# Antibody edits against a bacterial DUF488 domain-containing protein

The site on this bacterial DUF488 domain-containing protein posed a mixed chemical problem. A helical stretch exposed small and medium nonpolar side chains among arginines, histidines, a lysine and a glutamate, so a binder had to cover a greasy patch while accommodating the polar groups around it.

Target sequence: MTVRIVRLGTPRAADEGLRVGTVRRPPRGVPKSEFASRDFYDVWYPALSPSPELVAQALHATDEKQWRAFVRHFRKEMAEPDASRTLDLLAALSHQTNFSVGCYCEDEARCHRSVLRELLAERGAVID

Starting antibody Fv: VH: QVQLVQSGAEVKKPGASVKVSCKASGYTDTKSLINWMRQAPGQGLEWMGWIIIVNDVTKYADKFQGRVTFTLDTSISTAYMELSRLRSDDTAVYYCARSLRSIGNDYYWGQGTLVTVSS VL: DVVMTQSPLSLPVTLGQPASISCRSSQSLLDSDGDIDLHWYLQKPGQSPQLLIYKVSNRASGVPDRFSGSGSGTDFTLKISRVEAEDVGVYYCMQDINFIYTFGQGTKLEIK

Binder residues are marked HC for the heavy chain and LC for the light chain, and are numbered sequentially along each. All structures and changes in binding were computed, and none was measured.

1. Introducing HC Val57Met into the starting design sharply lowered its predicted affinity. The valine, in CDR-H2, had nestled against target Arg24, Arg25, Pro52 and Val55, where a loop met the helix. The mutant could not be placed reliably, suggesting that the longer methionine did not fit this niche. The start remained the running best.

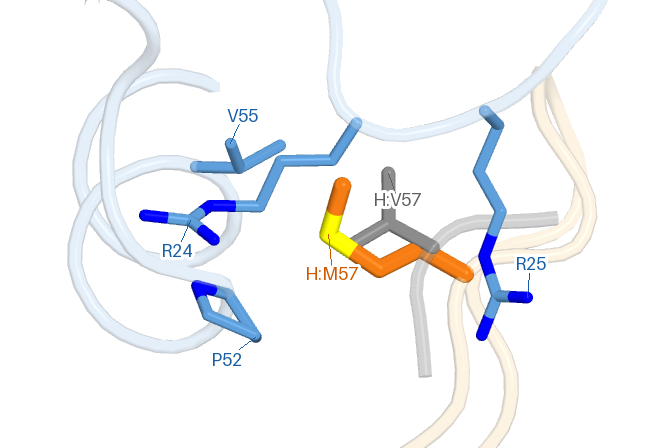
HC Val57Met, with the old side chain in gray, the new one in orange, and target Arg24, Arg25, Pro52 and Val55 in blue. Here and below, any dashes link polar atoms that lie close in one sampled model; the description keeps to bonds found in a majority of the models.

2. In this model, LC Ser32Glu appeared to leave the antibody better at binding. The CDR-L1 serine had only grazed target Gln57, Ala69 and His73. Glutamate formed a salt bridge with target Arg72 and lay against His73, hydrogen bonding to it. Its added reach and negative charge probably suited this basic edge of the site, and the edit was carried forward.

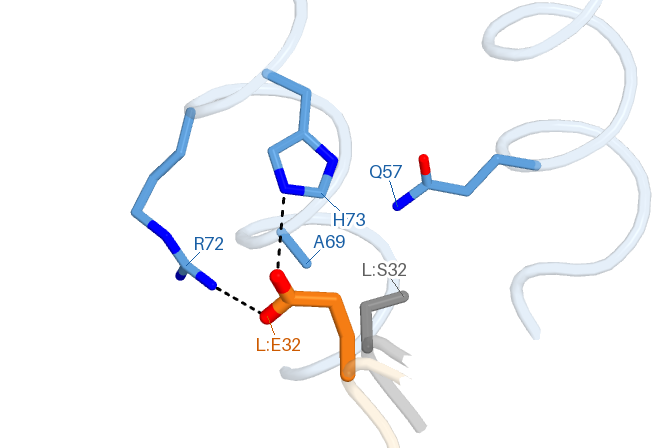
LC Ser32Glu with target Gln57, Ala69, Arg72 and His73.

3. When LC Asn98Leu was modeled, the complex was stabilized. Both residues at this CDR-L3 position merely brushed target Glu53, while LC Asp33 lost its hydrogen bond and packing with target Gln66. The contacts did not explain the gain. The edit joined the running best.

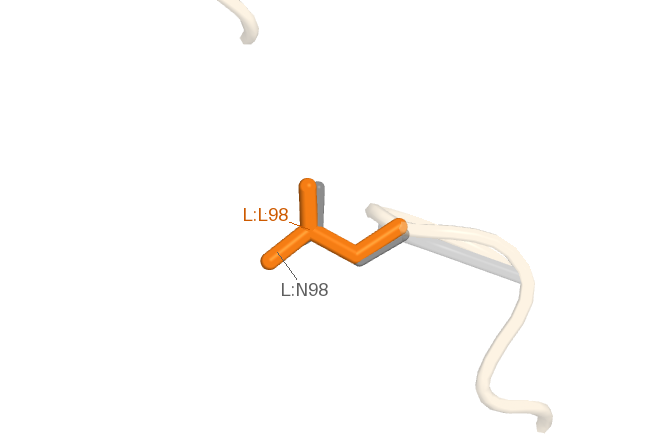
LC Asn98Leu in close-up.

4. Introducing HC Ser102Thr kept predicted affinity about level with the running best. The CDR-H3 serine had made marginal contact with target His60, and threonine made no lasting contact, so little seemed to depend on that touch. Serine was retained.

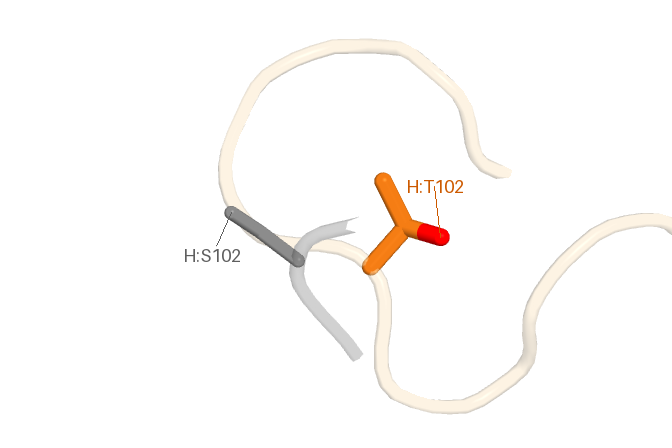
HC Ser102Thr in close-up.

5. HC Leu33Phe appeared to leave the modeled antibody worse at binding. The CDR-H1 leucine had scarcely reached target His60, whereas phenylalanine rested on both Ala56 and His60. However, HC Ile52 lost its packing against target Val55. The ring may have made its own contacts at the expense of a neighbor's fit, and the edit was dropped.

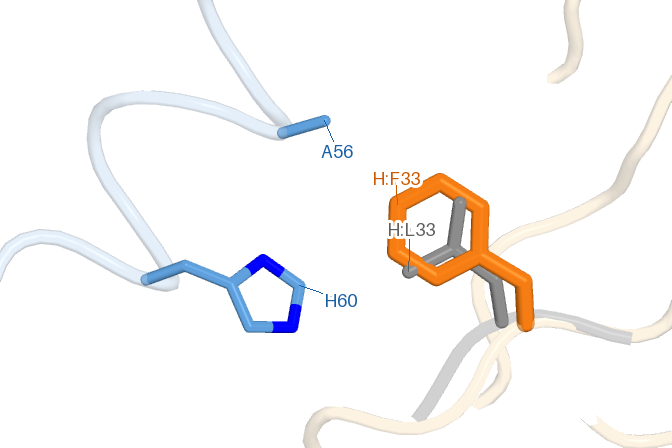
HC Leu33Phe with target Ala56 and His60.

6. When HC Lys31Phe was modeled, the complex was destabilized. In the running best, this CDR-H1 lysine lightly touched target Leu59 and His60. The mutant packed against Leu59 and made a backbone hydrogen bond to His60, and LC Asp33 gained a salt bridge with target Arg72. These added contacts did not account for the decline. Lysine stayed.

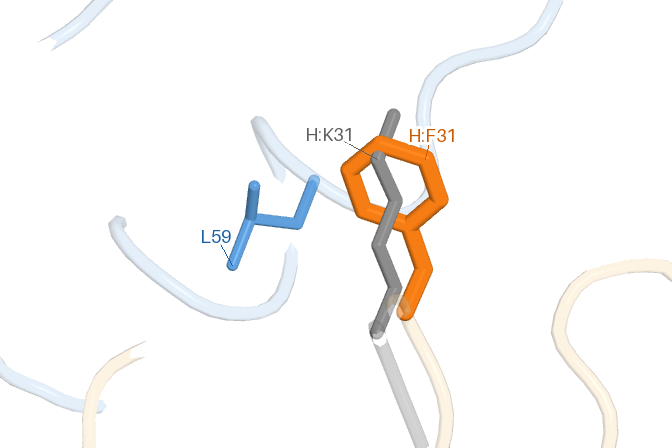
HC Lys31Phe with target Leu59.

7. Introducing LC Asp33Arg greatly lowered predicted affinity. The CDR-L1 aspartate had sat at the fringe of target Lys65 and Gln66, and the mutant yielded no trustworthy bound arrangement. A long, positive side chain was probably repelled by target Lys65 and Arg72. The edit was rejected.

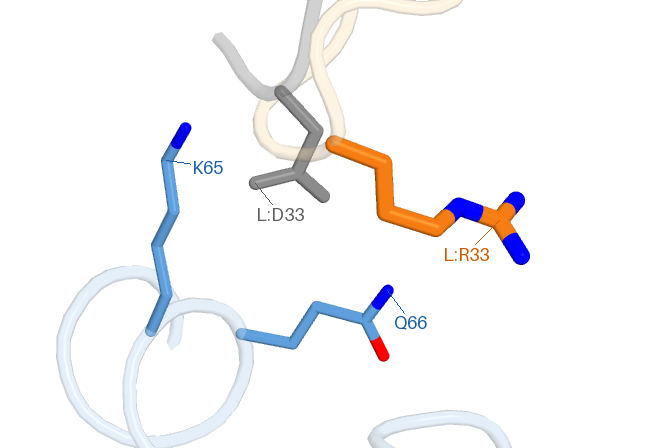
LC Asp33Arg with target Lys65 and Gln66.

8. In this model, HC Arg101Asn appeared to leave the antibody no better or worse at binding. Neither side chain at this CDR-H3 position engaged the target consistently, which may be why removing the charge mattered little. The running best was unchanged.

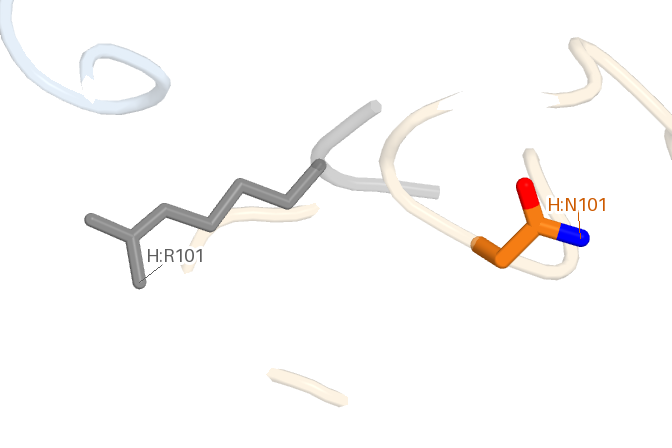
HC Arg101Asn, with the earlier binder superimposed on the mutant's pose.

9. When LC Phe99Val was modeled, the complex was severely destabilized. The CDR-L3 ring had lain across Ala56, Gln57 and His60 on the target helix. With valine the binding geometry became uncertain, plausibly because a short, branched side chain could not span that surface. Phenylalanine was kept.

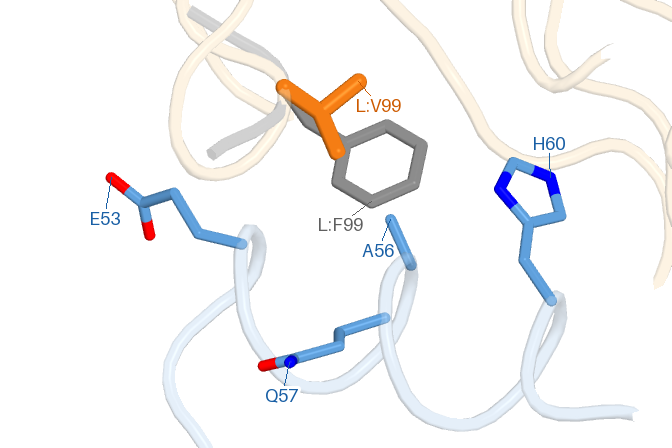
LC Phe99Val with target Glu53, Ala56, Gln57 and His60.

10. Introducing HC Ser99Asn raised predicted affinity. Neither residue at this CDR-H3 position held a steady contact with the target, but LC Leu98 now packed against target Gln57. The benefit may have been indirect, through a shift in how the binder's loops sat together. This mutant became the running best.

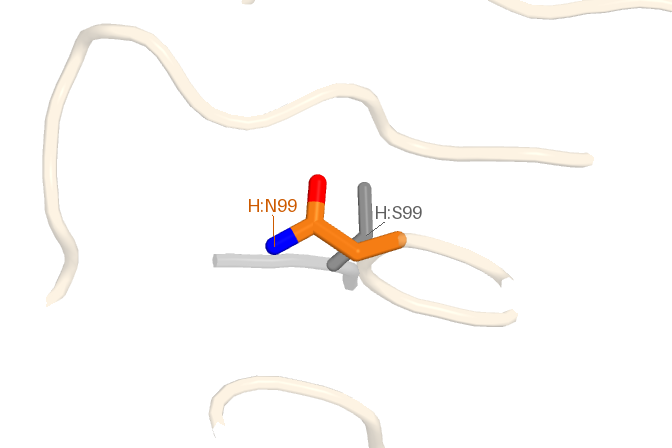
HC Ser99Asn in close-up.

11. LC Phe99Pro appeared to leave the modeled antibody far worse at binding. It removed the ring that had covered target Ala56, Gln57 and His60, and no dependable complex emerged. Proline probably offered too little surface, and its constrained backbone may also have distorted CDR-L3. The edit was discarded.

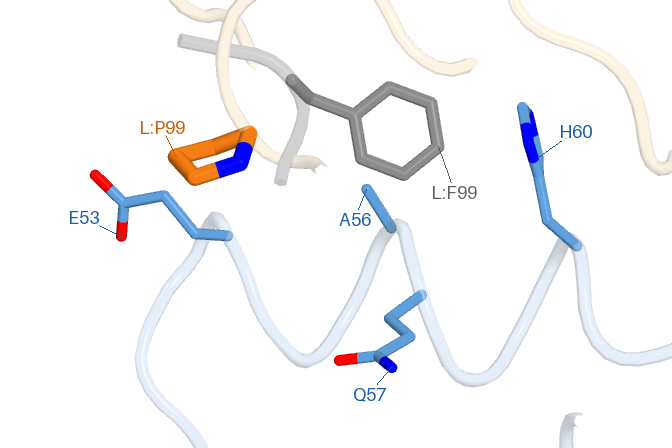
LC Phe99Pro with target Glu53, Ala56, Gln57 and His60.

12. When LC Asp33Glu was modeled, the stability of the complex was essentially unaffected. By now the aspartate packed against target Lys65, made a backbone hydrogen bond to it and formed a salt bridge with target Arg72. Glutamate kept only the packing. Set beside the arginine mutant, this suggested that compatible charge mattered more than those particular bonds. Aspartate remained.

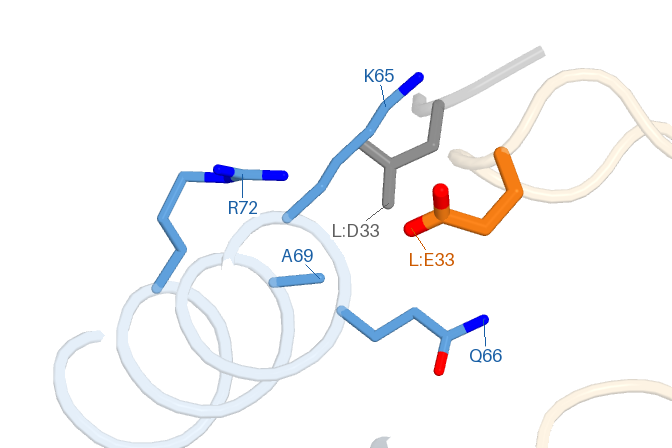
LC Asp33Glu with target Lys65, Gln66, Ala69 and Arg72.

13. Introducing HC Trp50Leu lowered predicted affinity by a wide margin. The CDR-H2 tryptophan had covered target Pro52, Glu53 and Ala56, and without it the antibody's position was in doubt. Leucine was also nonpolar, but probably could not replace the broad, flat indole. Tryptophan was retained.

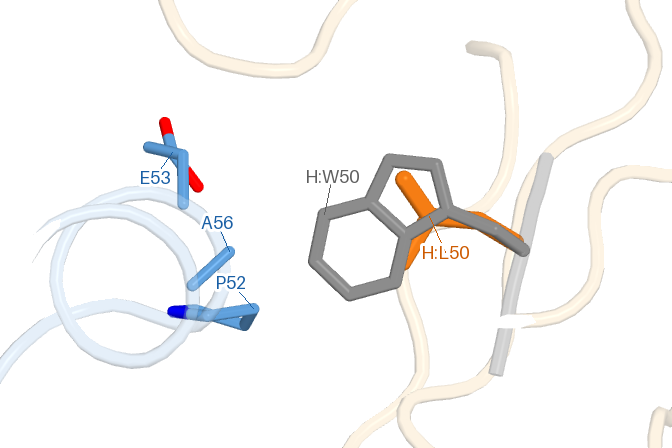
HC Trp50Leu, with the mutant superimposed on the earlier pose, beside target Pro52, Glu53 and Ala56.

14. In this model, HC Ile103Tyr appeared to make little difference to binding. The CDR-H3 isoleucine had skimmed target His60, and the larger tyrosine found no stable partner on the target. The position seemed peripheral, and the edit was not adopted.

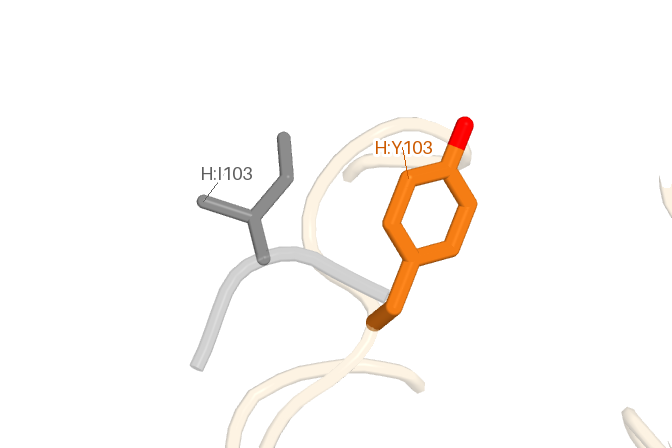
HC Ile103Tyr, with the earlier binder superimposed on the mutant's pose.

15. When LC Phe99Met was modeled, the complex was strongly destabilized. Methionine still reached target Ala56 but gave up Gln57 and His60. LC Leu98 also lost its packing against target Gln57, and new contact between HC Leu33 and target His60 did not compensate. As with valine and proline, a nonpolar side chain without the ring's shape seemed insufficient. The running best stood.

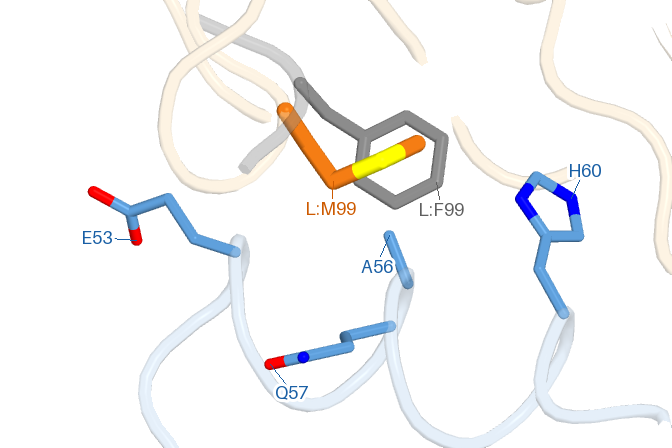
LC Phe99Met with target Glu53, Ala56, Gln57 and His60.

The best design overall carried LC Ser32Glu, LC Asn98Leu and HC Ser99Asn. It was predicted to bind far better than the start, and its interface was modeled with confidence.

Final sequence: VH: QVQLVQSGAEVKKPGASVKVSCKASGYTDTKSLINWMRQAPGQGLEWMGWIIIVNDVTKYADKFQGRVTFTLDTSISTAYMELSRLRSDDTAVYYCARNLRSIGNDYYWGQGTLVTVSS VL: DVVMTQSPLSLPVTLGQPASISCRSSQSLLDEDGDIDLHWYLQKPGQSPQLLIYKVSNRASGVPDRFSGSGSGTDFTLKISRVEAEDVGVYYCMQDILFIYTFGQGTKLEIK

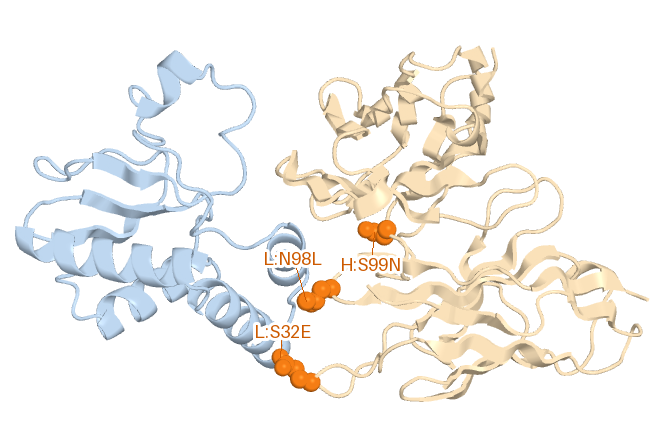
The final complex, with the target in pale blue, the binder in pale orange and the side chains that differed from the start as orange spheres.

The predictions favored broad aromatic side chains on the target helix, with HC Trp50 over Pro52, Glu53 and Ala56, and LC Phe99 over Ala56, Gln57 and His60. They also favored compact HC Val57 between that helix and the target's arginine-rich loop. HC Ile52 and HC Val54 covered target Leu59, HC Ile53 made a backbone hydrogen bond to target Arg28, and HC Asp56 and HC Lys59 formed salt bridges with target Arg28 and Glu53, respectively, although none of these binder positions was varied.

At the edge formed by target Lys65, Arg72 and His73, the predictions favored acidic residues at LC positions 32 and 33. They also preferred LC Leu98, which ended up against target Gln57 and His73, and HC Asn99, which apparently helped indirectly. They argued against replacing either central aromatic with a smaller side chain, putting methionine at HC 57 or arginine at LC 33, and adding phenylalanine at HC 31 or 33, even where it created new contacts.